Design review of a minibinder against N-alpha-acetyltransferase 60

The binder covered a broad surface of the target, an archaeal N-alpha-acetyltransferase 60: an exposed strand edge flanked by hydrophobic pockets, a helical face carrying charged side chains, and a loop near the C-terminus. All structures and outcomes here were predicted by computation, and none was measured experimentally.

Target sequence: MKKVIRCVSNKDMELLVKMYLIDVENHLQRAEQFANDLIFRFKTIICINEEKILGTITWDTRGGLDDGVVELLGLGVNSSYRRQGIAKLLTFSLIDKAKKYFSNAGYKLRVIYLFMERGNNIARSFYKNIGFREVSELPAFYPHDDAAIWIKYF

Starting binder, 85 residues: MKKSFFFFNFFGLFGLGFDVQDKADEVLEKFGDDEDVEEVTQKIFKEVVKFIKEEYGRKVDDKLTQEIIFDKIRSFVRFRRKQKQ

The binder's strand, Phe5 to Asn9, paired with the target's backbone at Leu75 and Val77. Its first helix lay against target Arg30 and Gln33, while its second and third helices and their connecting loop met target Leu138 to Asp146. The third helix also reached target Phe40 and Arg41. Each design was made by editing the baseline, the best binder so far, and was compared with it.

Design 1 was R58Y+K72R. Binder Arg58 had lain along the target's C-terminal loop, forming a salt bridge with Asp146, and third-helix Lys72 had paired with target Glu71. The modelled interaction got far weaker. The variant could not be placed reliably, so its contacts were unknown. Losing the charge at position 58 was a plausible cause, though neither edit was isolated.

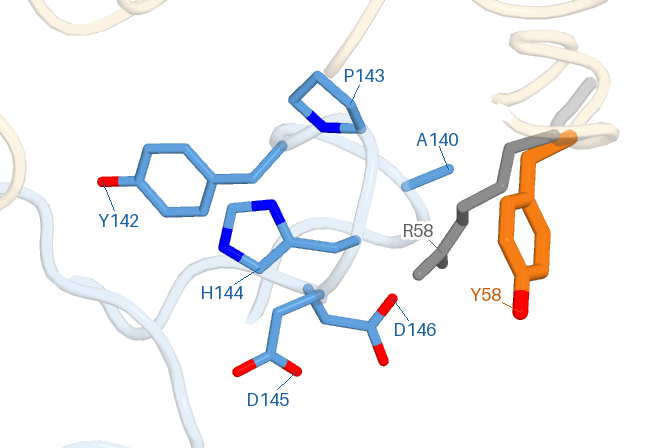
R58Y overlaid on the earlier pose near target Pro143 and Asp146, with the old side chain gray, the new one orange and target residues blue. Dashes in these pictures mark polar contacts in a single prediction; some don't hold up in repeat predictions, and the text doesn't count them.

Design 2 was L13G+Y56F. Binder Leu13, in a loop, had made no lasting contact, and second-helix Tyr56 had rested on target Pro143. The pair was predicted to be helpful and became the baseline. Phe56 stayed on that proline and Gly13 remained free, while binder Phe14 gained target Arg41 and binder Asp19 paired with target Arg30. Glycine may have let the loop settle differently, but the credit could not be divided.

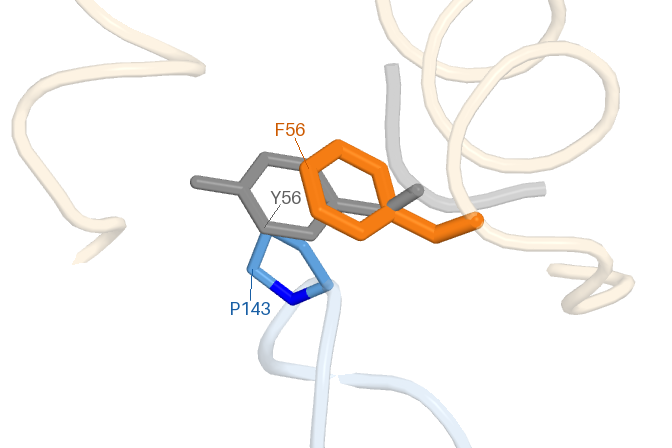
Y56F beside target Pro143.

Design 3, F7H+R58H, replaced a strand residue touching target Val24, Phe34 and Gly76, along with the arginine paired with target Asp146. It was far inferior by the score, and no dependable placement emerged. Histidine is more polar than phenylalanine and usually uncharged, so it probably substituted poorly for either residue.

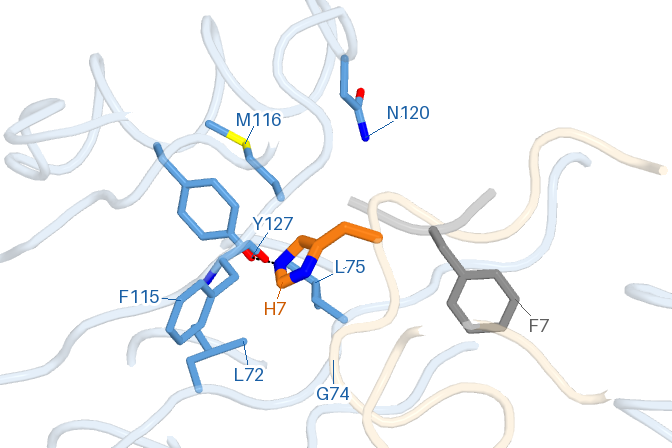
F7H with target Leu75, Phe115 and Asn120.

Design 4, L16W+I69V, changed a loop residue and a third-helix residue that both leaned on target Phe141. It was expected to hurt greatly. Both replacements still touched Phe141, and Trp16 added a hydrogen bond to its backbone and contact with target Tyr142. However, binder Phe10, Phe14 and Val20 lost contacts, suggesting that the bulky indole may have displaced its neighbours.

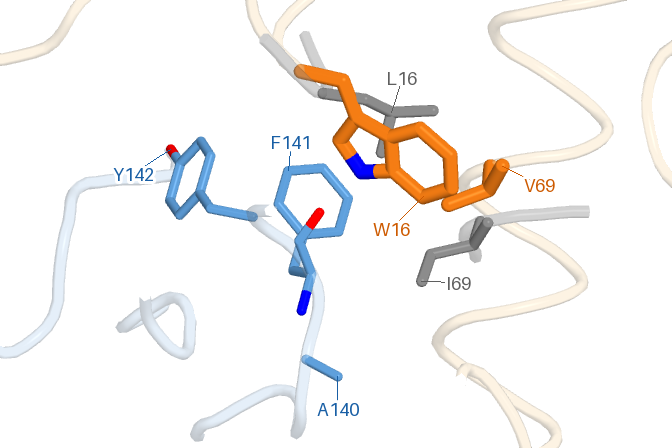
L16W+I69V around target Phe141 and Tyr142.

Design 5 was F5W+F10H+L64I. Binder Phe5 had occupied a pocket lined by target Met19, Val24, Leu54 and Gly76, while Phe10 had touched target Phe34 and Leu64 target Leu138. The set was predicted to be harmless but brought no gain and was dropped. Trp5 additionally reached target Thr56, His10 hydrogen-bonded to target Glu117, and Ile64 only grazed its partner. Small gains and losses may have cancelled.

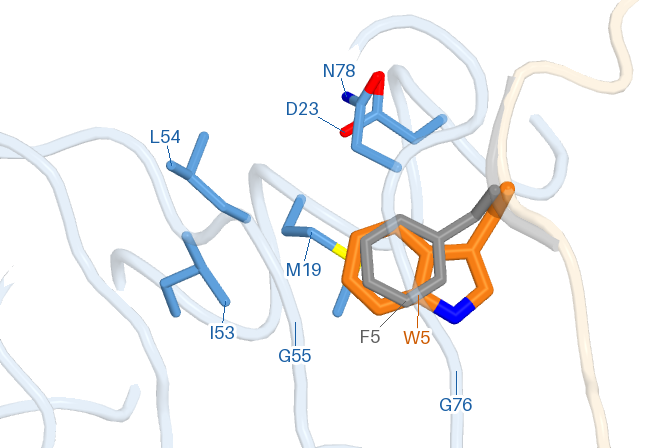
F5W among target Met19, Asp23, Leu54 and Gly76.

Design 6, F5W+D25N, combined the same pocket edit with one at a first-helix aspartate that had no stable partner. The modelled interaction got stronger, and both edits were carried forward. Trp5 kept the pocket contacts, Asn25 brushed target Gln33, and binder Phe11 and Phe18 gained contact with target Phe34. Fuller packing or removal of a negative charge could have contributed.

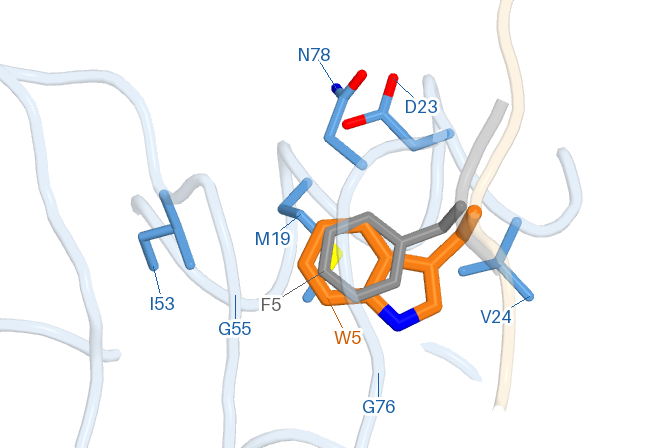
F5W with target Met19, Val24, Gly55 and Asn78.

Design 7 was N9T+L16V+R58T. Binder Asn9 had hydrogen-bonded to target Tyr127 and the backbone of target Leu72, Leu75 and Phe115. Leu16 had touched target Phe141, and Arg58 had paired with target Asp146. The edits were predicted to be very harmful, and the binder's position became uncertain. The shorter, branched replacements probably could not reach the same partners.

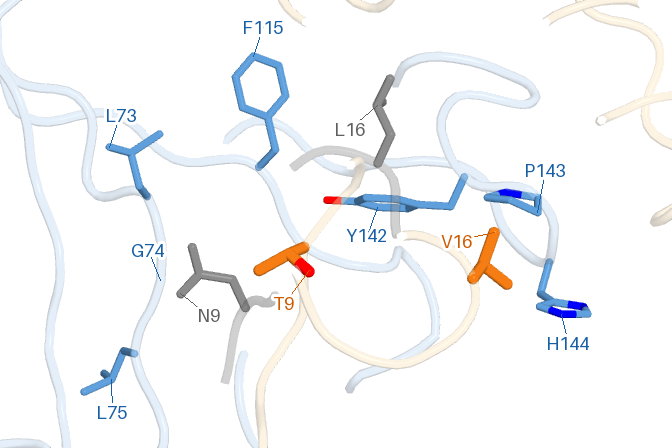
N9T+L16V overlaid on the earlier pose near target Leu75, Phe115 and Tyr142.

Design 8 was F56M+K59Y. Binder Phe56 had covered target Pro143 and His144, while loop residue Lys59 had skimmed target Ala140. The design was inferior by the score. Met56 kept only the proline, Tyr59 added nothing, and binder Arg58 lost target Asp145. A flat ring at position 56 may suit this loop better than a flexible chain.

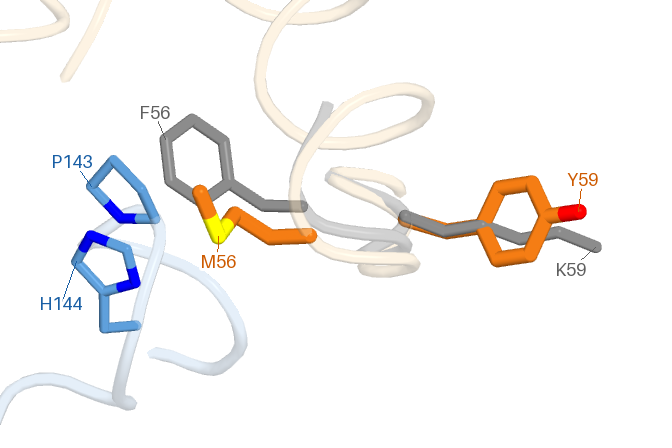
F56M+K59Y near target Pro143 and His144.

Design 9 was F6W+F8N+Q21M. Binder Phe6 had touched target Arg82 and Ile122, Phe8 had sat among target Leu75, Val77, Ala87, Ala123, Phe126 and Tyr127, and Gln21 had hydrogen-bonded to target Gln33. The modelled interaction got weaker. Asn8 and Met21 held no lasting contacts, and Trp6 shifted to target Leu75 and Gly76. A small polar residue in place of Phe8 likely left that hydrophobic pocket empty and let the strand slip.

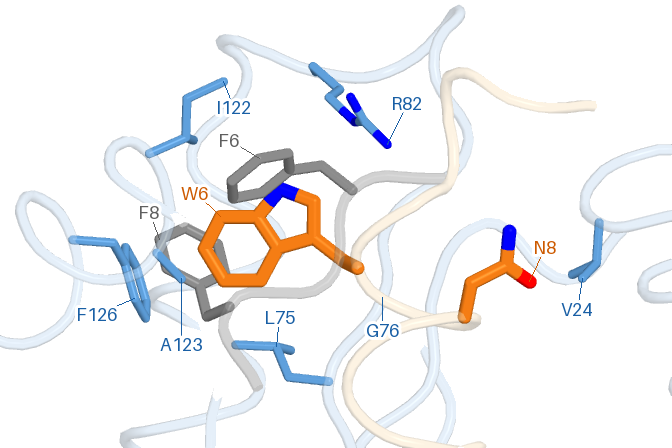
F6W+F8N near target Leu75, Ile122 and Phe126, with the old binder overlaid on the new pose.

Design 10, D19N+D22R, altered two first-helix aspartates that both formed salt bridges with target Arg30. It was expected to hurt badly. Asn19 retained a hydrogen bond to that arginine, but Arg22 put a positive charge beside it. Exchanging attraction for repulsion was the likely cost.

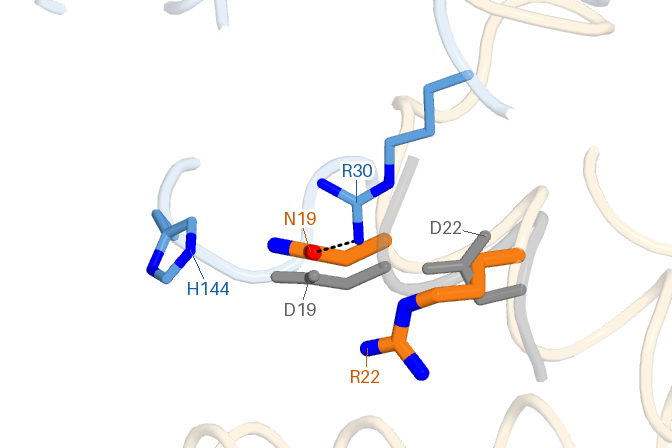
D19N+D22R with target Arg30 and His144.

Design 11 was F11L+K72E. In the binder's loop, Phe11 had nestled against target Phe34, Leu38, Phe42 and Leu73, while Lys72 had paired with target Glu71 and lain across target Phe115 and Phe141. The result was far inferior by the score. Leu11 kept part of its packing and gained a backbone hydrogen bond, whereas Glu72 lost the aromatic contacts and faced another acid. Repulsion offered the simplest explanation, although the smaller leucine may have contributed.

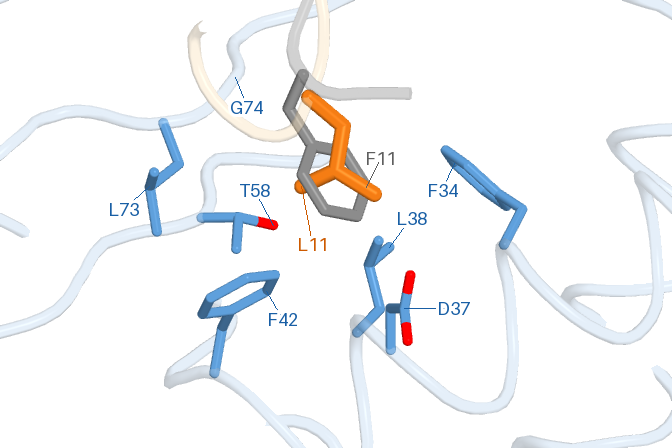
F11L among target Phe34, Leu38, Phe42 and Leu73.

Design 12 was N9K+F76Q+F79N. Binder Asn9 had held its hydrogen-bond network, and on the third helix Phe76 had grazed target Arg41 while Phe79 covered target Phe40 and Arg41. The modelled interaction got much weaker. Lys9 lost the network, and backbone pairing at binder Ser4 and Phe6 disappeared. Gln76 hydrogen-bonded to target Arg41, but Asn79 lost target Phe40. Lysine was probably too long for the asparagine's site.

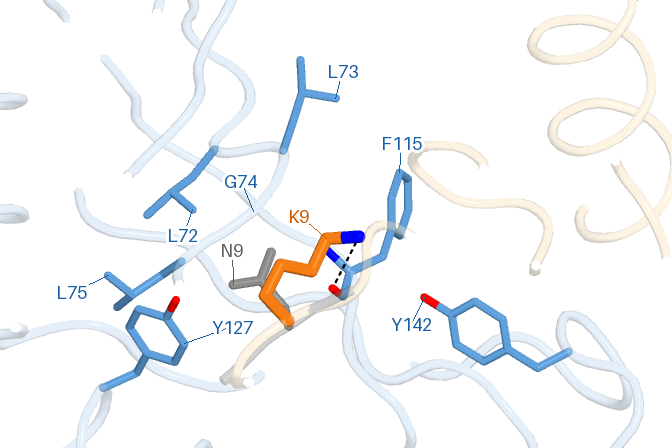
N9K with target Leu72, Leu75, Phe115 and Tyr127.

Design 13, N9D+N25W+K72H, changed the same networked asparagine, another that brushed target Gln33, and the lysine paired with target Glu71. It was predicted to be severely harmful. Asp9 had no lasting contact, Trp25 remained peripheral, and His72 kept only target Phe115. Aspartate matches asparagine in size but lacks its side-chain hydrogen-bond donor, which may explain why the strand also lost backbone bonds.

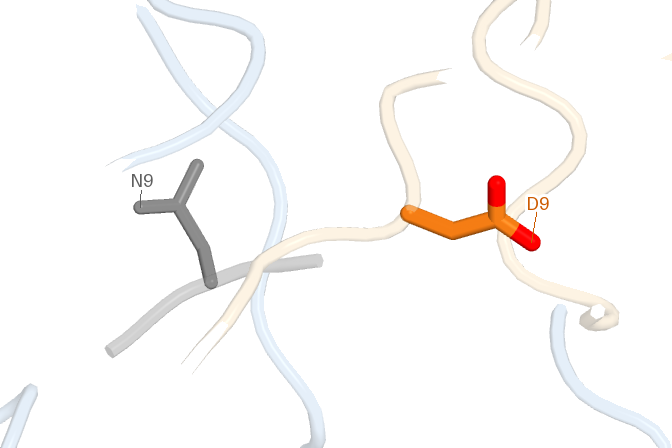
N9D, with the old binder overlaid on the new pose and no target residue near enough to draw.

Design 14 was S4T+F56Y. Binder Ser4 had made backbone bonds to target Ser79, and Phe56 had covered target Pro143 and His144. The design was about level by the score, so the baseline stood. Thr4 added hydrogen bonds to target Asp23 and Tyr56 kept the proline, while binder Asp19 lost its salt bridge. These changes may have offset one another.

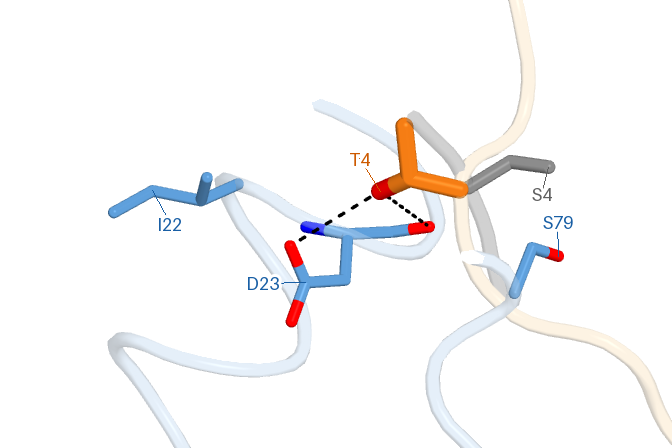
S4T beside target Ile22, Asp23 and Ser79.

Design 15, Q21Y+N25K, changed two first-helix residues facing target Gln33, the first hydrogen-bonded to it and the second just within reach. It was expected to hurt. Tyr21 preserved the bond and Lys25 brushed target Gln29, while binder Phe79 and Gln83 lost target Phe40 and Asn36, respectively. The contacts at the edited sites did not explain the decline.

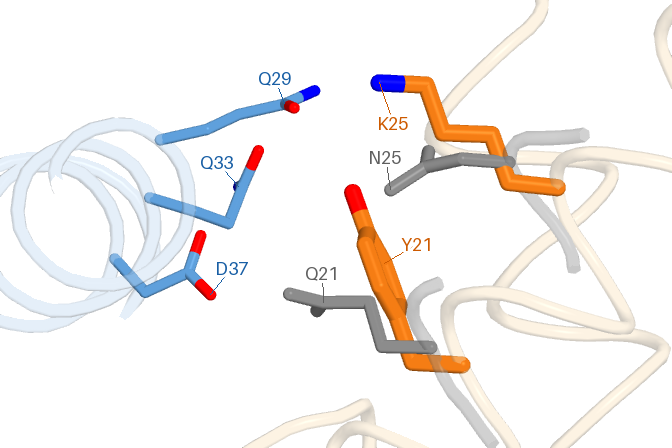
Q21Y+N25K facing target Gln29, Gln33 and Asp37.

Design 16 was F18Q+F56Y. On the binder's first helix, Phe18 had touched target Tyr20, Arg30 and Phe34, while Phe56 had lain on the target's C-terminal loop. The modelled interaction was essentially unchanged, and neither edit was kept. Gln18 hydrogen-bonded to target Tyr20 and still touched Arg30, and Tyr56 retained target Pro143. A polar contact apparently could stand in for aromatic packing at position 18.

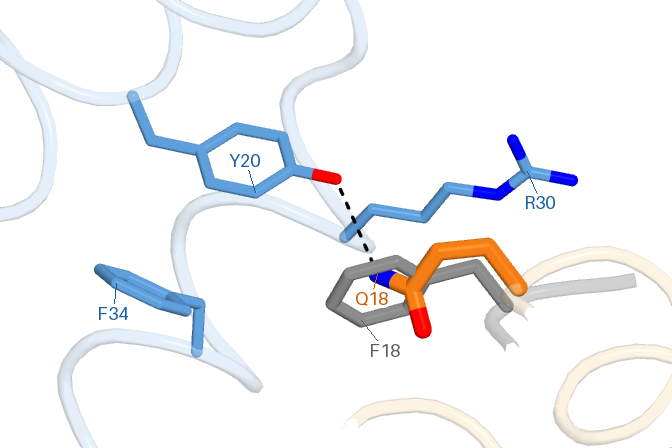
F18Q among target Tyr20, Arg30 and Phe34.

Design 17 was S4N+F11Y+D19E. Binder Ser4 had bonded to target Ser79, Phe11 had occupied the pocket at target Phe34 and Leu38, and Asp19 had paired with target Arg30. The design was superior by the score and became the baseline. Asn4 added hydrogen bonds to target Asp23, Asn78 and Ser80. Tyr11 kept much of the packing and hydrogen-bonded to target Thr56, while Glu19 gave up the salt bridge. The new bonds plausibly outweighed that loss, though no edit was tested alone.

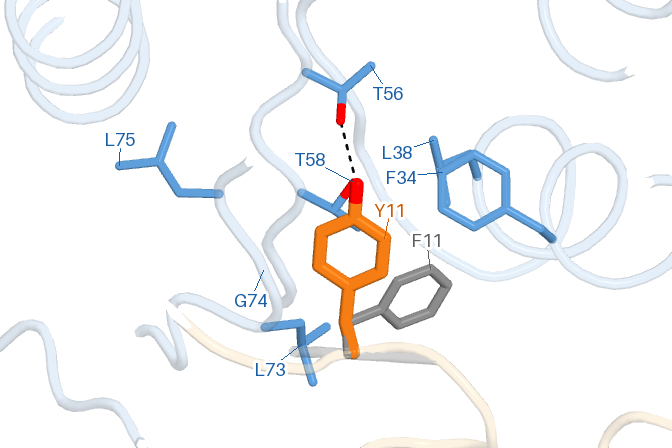
F11Y with target Phe34, Leu38, Thr56 and Leu73.

Design 18 was L16M+I52K. Binder Leu16 had leaned on target Phe141, and second-helix Ile52 had scarcely reached target Pro143. The pair was predicted to be harmful. Met16 kept its partner and Lys52 bonded to the backbone of target Ala140 and Phe141, but binder Val20 lost target Pro143. The added bonds may not have repaid the cost of partly burying a charge.

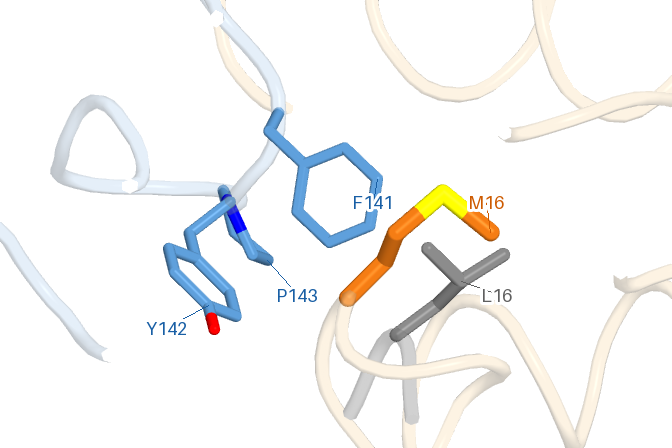
L16M beside target Phe141, Tyr142 and Pro143.

Design 19 was K3M+R58A+S75P. Binder Lys3 had touched target Val24, Arg58 had paired with target Asp146, and Ser75 had hydrogen-bonded to target Arg41. The modelled interaction got far weaker. Met3 kept its contact, but Ala58 only grazed target Ala140, Pro75 lost its partner, and binder Asp62 and Leu64 lost target Pro139 and Leu138. Removing the arginine and putting proline inside a helix were both credible causes.

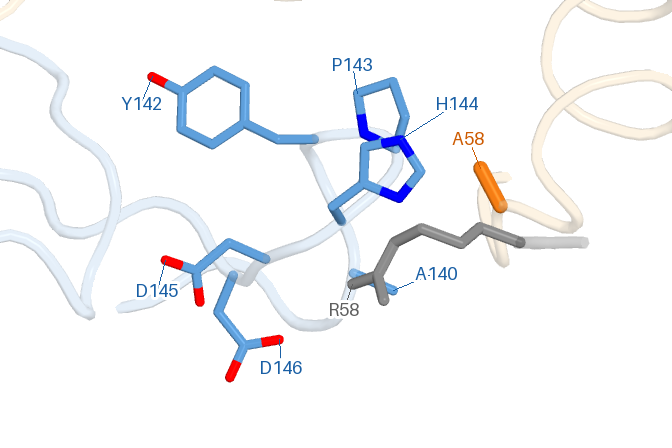
R58A near target Ala140, His144, Asp145 and Asp146.

The best binder overall was design 17, carrying S4N+F5W+F11Y+L13G+D19E+D25N+Y56F. It was far superior to the start by the score, and its interface was predicted with confidence.

Final sequence: MKKNWFFFNFYGGFGLGFEVQDKANEVLEKFGDDEDVEEVTQKIFKEVVKFIKEEFGRKVDDKLTQEIIFDKIRSFVRFRRKQKQ

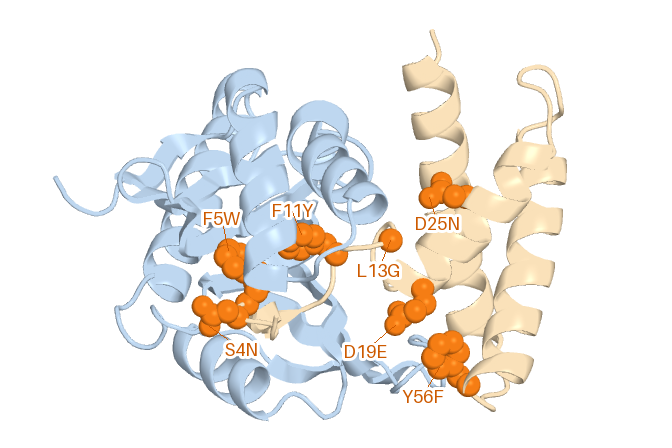
The whole final complex, with the target pale blue, the binder pale orange and side chains that differ from the start as orange spheres.

The predictions favored a binder strand paired with target Leu75 and Val77, with large aromatics at binder positions 5 and 8 filling the flanking pockets. They favored asparagine at position 9, where a compact amide can donate hydrogen bonds to the target's backbone. The best design also had Asn4 bonding beside the strand, Tyr11 combining packing with a bond to target Thr56, and a flexible Gly13.

Away from the strand, the predictions favored complementary charges: binder Arg58 against target Asp146, Lys72 against target Glu71, and Asp22 against target Arg30. The salt bridge from binder position 19 appeared dispensable, and position 18 tolerated glutamine. Against the target's C-terminal loop, leucine at binder position 16 and either phenylalanine or tyrosine at 56 fared best. Because edits always came in groups, these preferences remained inferences. The predictions argued against replacing binder Asn9, Arg58 or Lys72, making position 8 polar, placing like charges beside target Arg30 or Glu71, and introducing proline into the third helix.